The target is a YCII-related domain-containing protein from Nocardiaceae.

Target sequence: MFVISSTYTRPLERGETVVTEHLAFLDQCYDAGRFIASGPRHPFTGGLIIARGDDENEVRALMGNDPMVREGVAHYDYLHFHPSRAVHPDLVES

Starting binder sequence: MTAKEKAEQALQDFTNEVNEIVYSLYQEIYNLEKEGKEENKEKIDKIEKQLDKWFDIRDEERDFYEKLIEKLSQ

Predicted structure:
Amino acid sequence: MFVISSTYTRPLERGETVVTEHLAFLDQCYDAGRFIASGPRHPFTGGLIIARGDDENEVRALMGNDPMVREGVAHYDYLHFHPSRAVHPDLVES
Amino acid sequence: MTAKEKAEQALQDFTNEVNEIVYSLYQEIYNLEKEGKEENKEKIDKIEKQLDKWFDIRDEERDFYEKLIEKLSQ
Repeated sequence: MFVISSTYTRPLERGETVVTEHLAFLDQCYDAGRFIASGPRHPFTGGLIIARGDDENEVRALMGNDPMVREGVAHYDYLHFHPSRAVHPDLVES
Repeated sequence: MTAKEKAEQALQDFTNEVNEIVYSLYQEIYNLEKEGKEENKEKIDKIEKQLDKWFDIRDEERDFYEKLIEKLSQ
């Protein structure tokens, strides 16, 4: 499982569709069961995504399809971890 | 903190606040478009006007702070 941290690398610009395209990308990942939770960080410098997967290269390839990455709006950092406790037992990795 | 560092922090704080507002407005547009783009056209047009206002405000404040930071760097 991954904690994926986004950091904005430039401000949003007038007339861009990148945010709405990014939201569609997130919906597709949720629909595919790839994401568990996500939201903005405070202060609003980026966001956080909790994602399924055990192969960092595969998760990086998935996130490379995010329009925010392609348009240079955000950068992703990755923390790989194995949940040993969770509210939902299907999240535990033993 | 130096006067330059205070101005840089103020610009960053303001930029973060505006980005949060802009992101929220784009999220509202996205949800309205999913619901029905033509049905919600008037609502979407109003939000796009709000976005233009926030971009104008951000651009003016950024220009002010960038000029101030430049002078404080001399």

All structures and binding changes described here are computed predictions, not measurements.

## Variant 1: E20→Q

The binder's E20, on helix 1, rested against target F44. With E20→Q, the predicted verdict was a gain, making this the best design so far. The glutamine kept F44, reached target P40 and hydrogen-bonded to target Y8, while binder N19 shifted from F44 to Y8 and the R10 backbone. A neutral amide probably suits these nonpolar rings better than a charge.

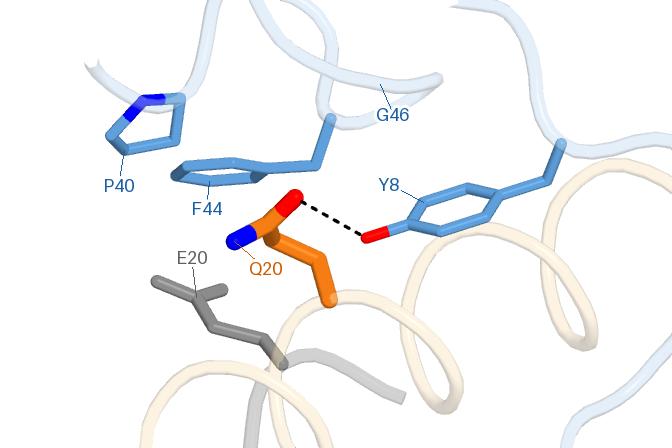
E20→Q beside target Y8, P40, F44 and G46, with the old side chain gray, the new one orange and target residues blue. Dashes in these pictures mark polar contacts in a single prediction; only those that persist from model to model count as bonds in the text.

## Variant 2: D52→E

On helix 2, binder D52 formed a salt bridge with target R14. After D52→E, the binder was predicted to bind about as before, and the substitution was not kept. The longer acid made the same bridge.

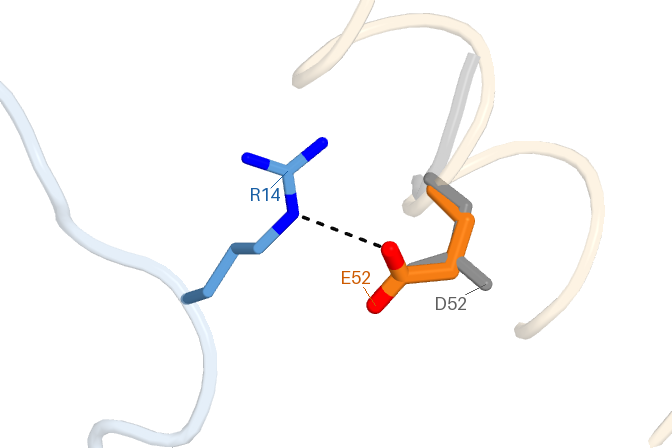
D52→E beside target R14.

## Variant 3: V22→I, Y23→L, D59→S

Binder V22 touched target L12, and binder D59 paired with target R14. Binder Y23 lay against target V19, H22, L23 and M68, hydrogen-bonding to H22. The computed call on V22→I, Y23→L and D59→S together was unfavorable, so they were dropped. The isoleucine only grazed L12, the leucine settled on target Y8, L12 and V19, and the serine lost the salt bridge. Any of these could have contributed.

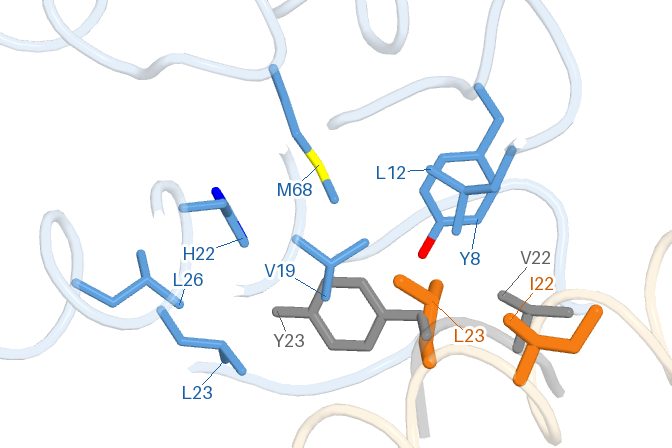
Y23→L and V22→I among target Y8, L12, V19, H22, L23, L26 and M68.

## Variant 4: E17→N

Binder E17, on helix 1, only brushed target F44. For predicted binding, E17→N mattered little and was not kept. The asparagine was just as peripheral.

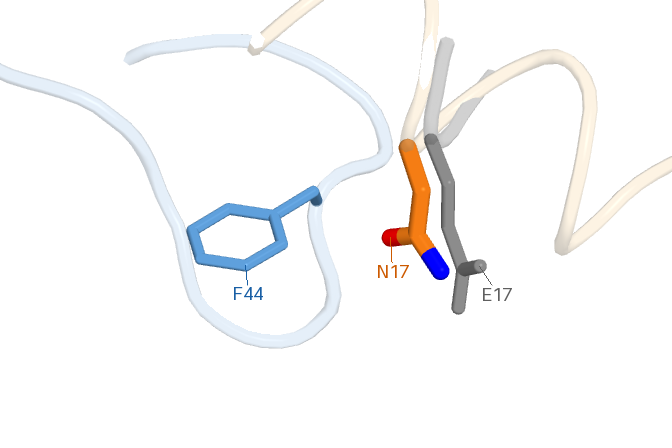
E17→N near target F44.

## Variant 5: N19→K

Binder N19 sat against target Y8, P11 and L12 and hydrogen-bonded to the backbone of R10 and L12. N19→K was predicted to tighten binding and gave the best design so far. The lysine gave up those bonds and lay against Y8 and F44, while binder N16 gained F44 and binder Y23 gained Y8 and L12. This nonpolar packing may have outweighed the lost bonds.

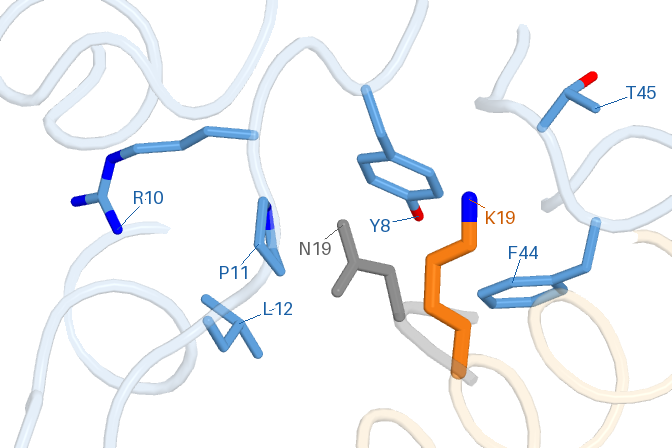
N19→K among target Y8, R10, P11, L12, F44 and T45.

## Variant 6: Q27→E

Binder Q27 leaned on L23 in a target helix. The binding outlook for Q27→E was likely neutral, and glutamine stayed. The similarly shaped glutamate kept the contact, with no apparent cost from its charge.

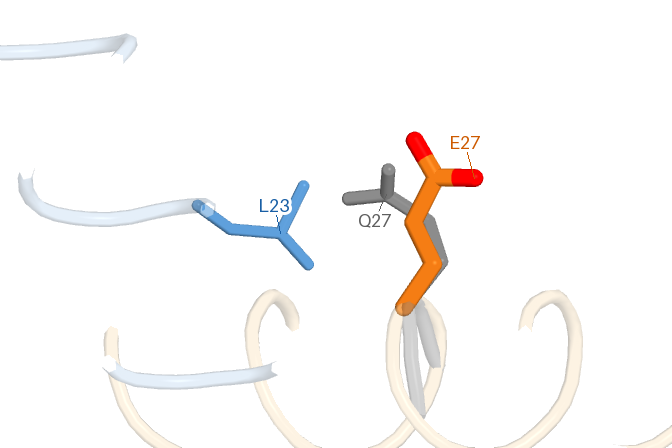
Q27→E beside target L23.

## Variant 7: R58→Y

Binder R58, on helix 2, hydrogen-bonded to the backbone of target L12 and formed a salt bridge with target E13. R58→Y came out as a large predicted loss and was set aside. The tyrosine hardly reached target P11, so in this design two polar links were apparently traded for almost nothing.

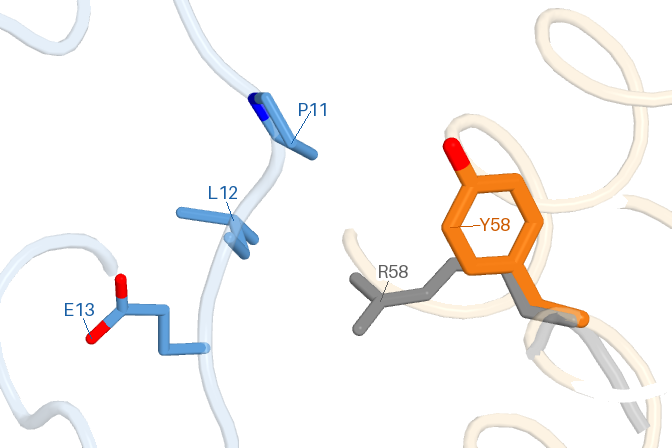
R58→Y beside target P11, L12 and E13.

## Variant 8: N16→Y, F55→W, D56→Y

Binder N16 touched target F44, binder F55 covered the target loop from L12 to R14, and binder D56 paired with R14. With N16→Y, F55→W and D56→Y, the binder was predicted to bind far less readily, and none was kept. Y16 touched F44 and T45, and W55 still covered the loop, but Y56 lost the salt bridge and binder D52 lost a backbone hydrogen bond to R14. A looser hold on R14 is one possible cause, though no substitution was isolated.

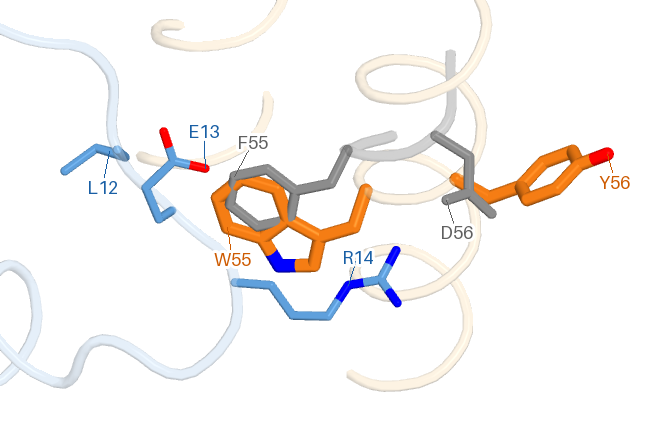
F55→W and D56→Y beside target L12, E13 and R14.

## Variant 9: Y26→M

Binder Y26, on helix 1, lay against target L12 and V19. The computed call on Y26→M was unfavorable, so tyrosine stayed. Methionine reached both residues, but binder N16 lost target F44 and binder R58 lost its bridge to target E13. The rigid ring may help seat the whole binder.

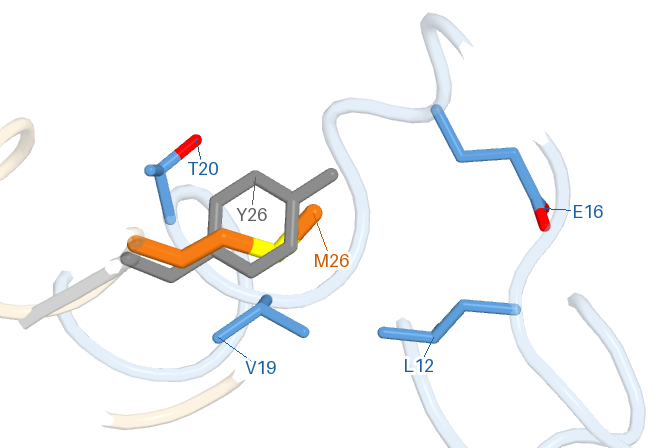
Y26→M among target L12, E16, V19 and T20.

## Variant 10: Y23→Q

Binder Y23 now touched target Y8, L12, V19, F44 and M68. For predicted binding, Y23→Q was very harmful and was discarded. The glutamine hydrogen-bonded to Y8 and kept F44 but lost the rest. A smaller, polar side chain probably left this hydrophobic patch poorly filled.

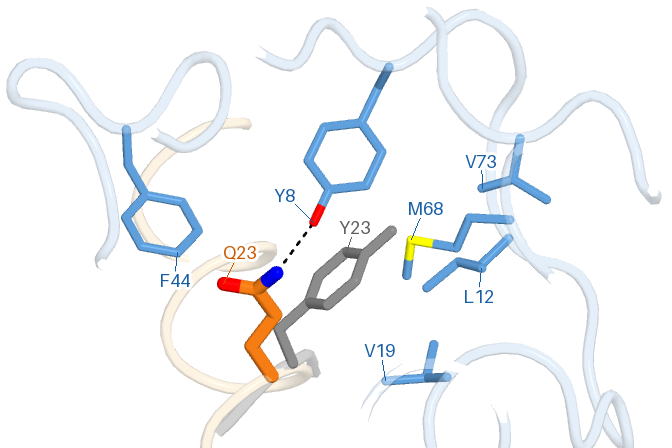
Y23→Q among target Y8, L12, V19, F44, M68 and V73.

## Variant 11: F55→N

Binder F55 spread across target L12, E13 and R14. F55→N was expected to leave binding much weaker, and phenylalanine stayed. The asparagine reached only R14, and binder N16 and Y23 lost contacts too. The loop seems to need a broad nonpolar face to rest on.

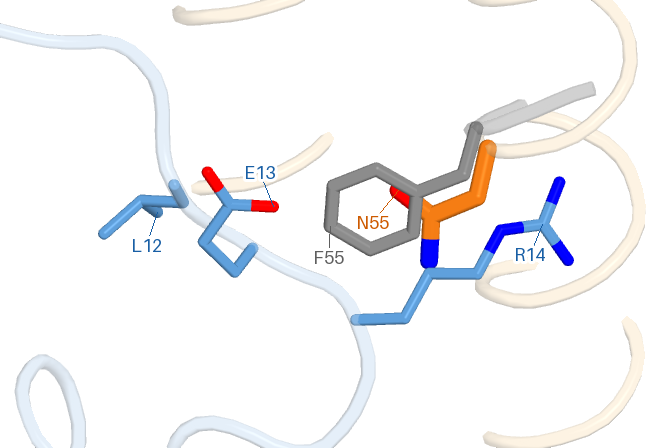
F55→N beside target L12, E13 and R14.

## Variant 12: V18→Y, K19→N, R58→Y

Binder V18 had no lasting target contact, binder K19 touched target Y8 and F44, and binder R58 held target L12 and E13. The outlook for V18→Y, K19→N and R58→Y together was likely positive, and all were carried into the best design so far.

Y18 lay against target P11 and L12 and hydrogen-bonded to the L12 backbone. N19 recovered its bonds to the target's R10 and L12 backbone, and Y58 settled on P11. R58→Y alone had been a large predicted loss, and lysine had previously beaten asparagine at 19, so context mattered. Y18 may have taken over the arginine's hold on L12, though it was never tried alone.

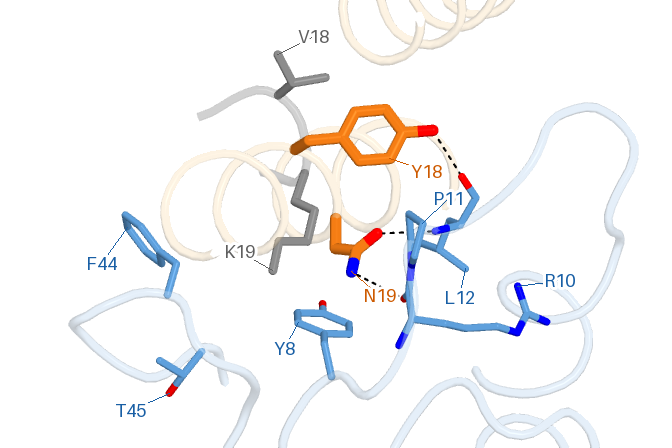
K19→N and V18→Y among target Y8, R10, P11, L12, F44 and T45.

## Variant 13: Y23→F

Binder Y23 was back against target V19, H22, L23 and M68, hydrogen-bonding to H22. The predicted verdict on Y23→F was neutral, and tyrosine stayed. Phenylalanine kept the packing without the bond, suggesting that the ring mattered more than the hydroxyl.

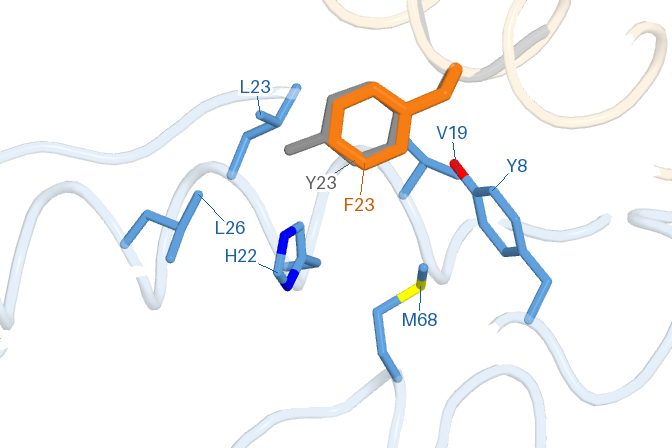
Y23→F among target Y8, V19, H22, L23, L26 and M68.

## Variant 14: N19→H, Q27→M, Y30→Q

Binder N19 gripped the target's R10 and L12 backbone, and binder Q27 touched target L23. Binder Y30 lay along target L23, A24 and D27, hydrogen-bonding to D27. With N19→H, Q27→M and Y30→Q, the binder was predicted to bind less readily, and the set was dropped.

M27 kept L23, and Q30 kept L23 and the D27 bond. H19 gained target F44 but lost the R10 bond, while binder T15 and Y18 slipped off target P11 and binder Q20 lost its bond to target Y8. Disruption around the loop is a plausible cause, but the blame cannot be assigned to one substitution.

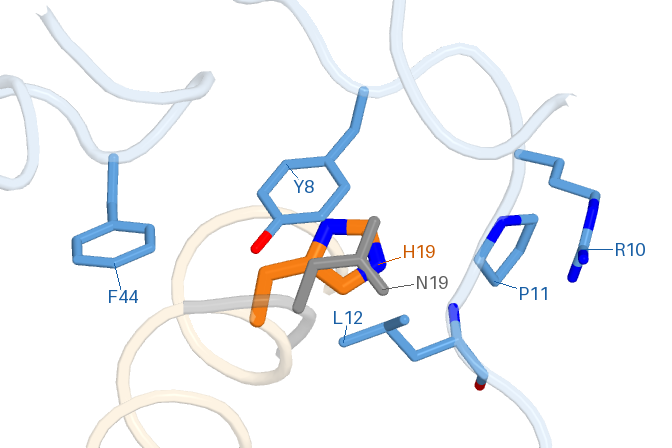
N19→H among target Y8, R10, P11, L12 and F44.

## Variant 15: Y30→H

Binder Y30 still spanned target L23, A24 and D27. The computed call on Y30→H was neutral, and it was not adopted. Histidine lost A24 but kept L23 and the hydrogen bond to D27, which was apparently enough.

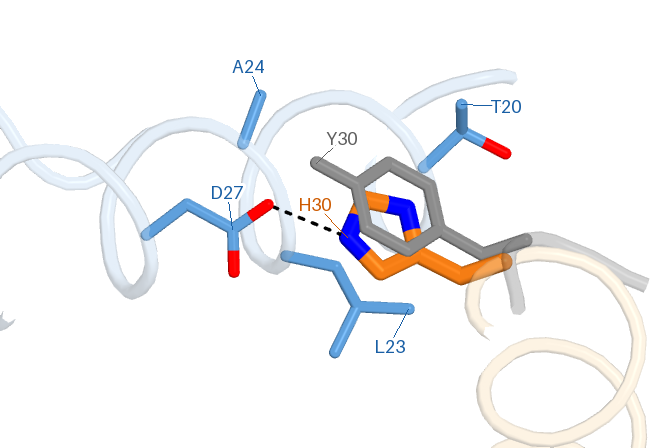
Y30→H beside target T20, L23, A24 and D27.

## Variant 16: K34→F, D52→E, D56→S

Binder K34 formed a salt bridge with target D27, while binder D52 and D56 paired with target R14. For predicted binding, K34→F, D52→E and D56→S together made little difference and were not kept. F34 made no lasting contact and S56 only skimmed R14. However, E52 kept its bridge and binder D59 formed one with R14, perhaps standing in for D56.

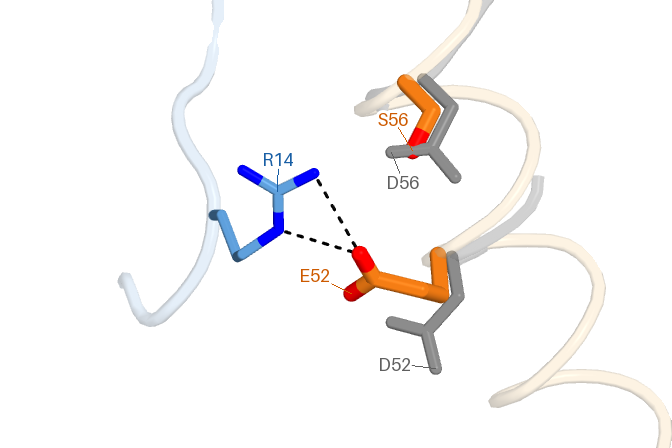
D52→E and D56→S beside target R14.

## Variant 17: K34→H

Binder K34, on helix 1, was still paired with target D27. K34→H was expected to leave binding about as tight, and lysine stayed. The histidine had no stable contact, so that salt bridge probably contributed little.

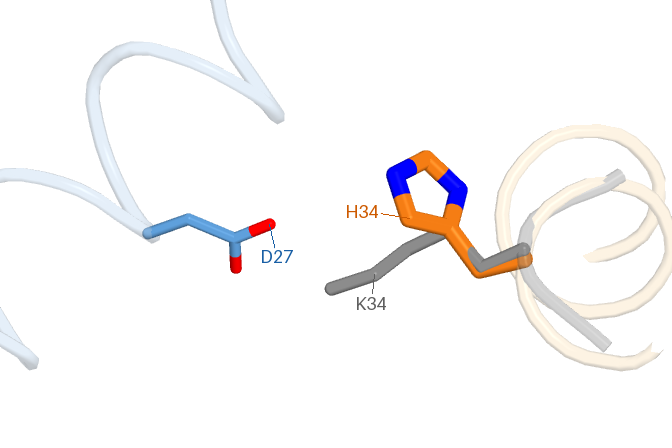
K34→H near target D27.

## What this target wants

The best design overall was variant 12, which differed from the start by V18→Y, E20→Q and R58→Y. It was predicted to bind far better than the starting binder, with a confidently modelled interface.

Final binder sequence: MTAKEKAEQALQDFTNEYNQIVYSLYQEIYNLEKEGKEENKEKIDKIEKQLDKWFDIYDEERDFYEKLIEKLSQ

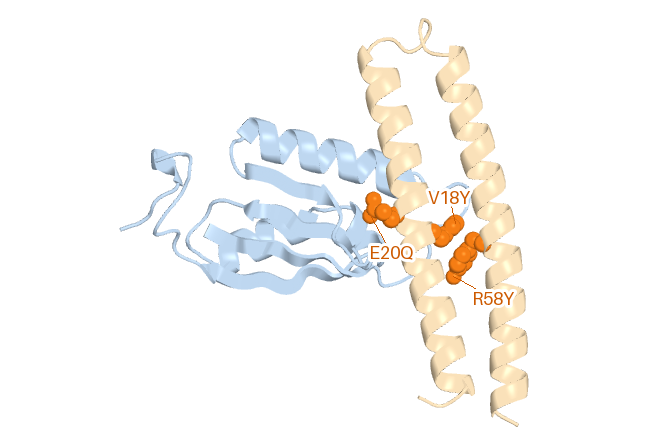
The final complex, with the target pale blue, the binder pale orange and side chains that differ from the start as orange spheres.

The predictions favored aromatic rings at the heart of the interface: tyrosine or phenylalanine at binder position 23 against target V19, H22, L23 and M68, tyrosine at 26 against V19, and phenylalanine at 55 on the loop around R14. They also favored glutamine over glutamate at 20, beside target Y8, P40 and F44.

The target's R10 to L12 stretch was best served by binder Y18, N19 and Y58 together, combining backbone hydrogen bonds with packing on P11. With valine at 18, lysine at 19 and arginine at 58 were preferred. Acids on helix 2 consistently paired with target R14, though their exact arrangement looked flexible. Binder positions 17, 27, 30 and 34 tolerated the single substitutions tried.

The predictions argued against smaller polar side chains at 23 or 55, methionine at 26, and tyrosine at 58 without the accompanying changes at 18 and 19.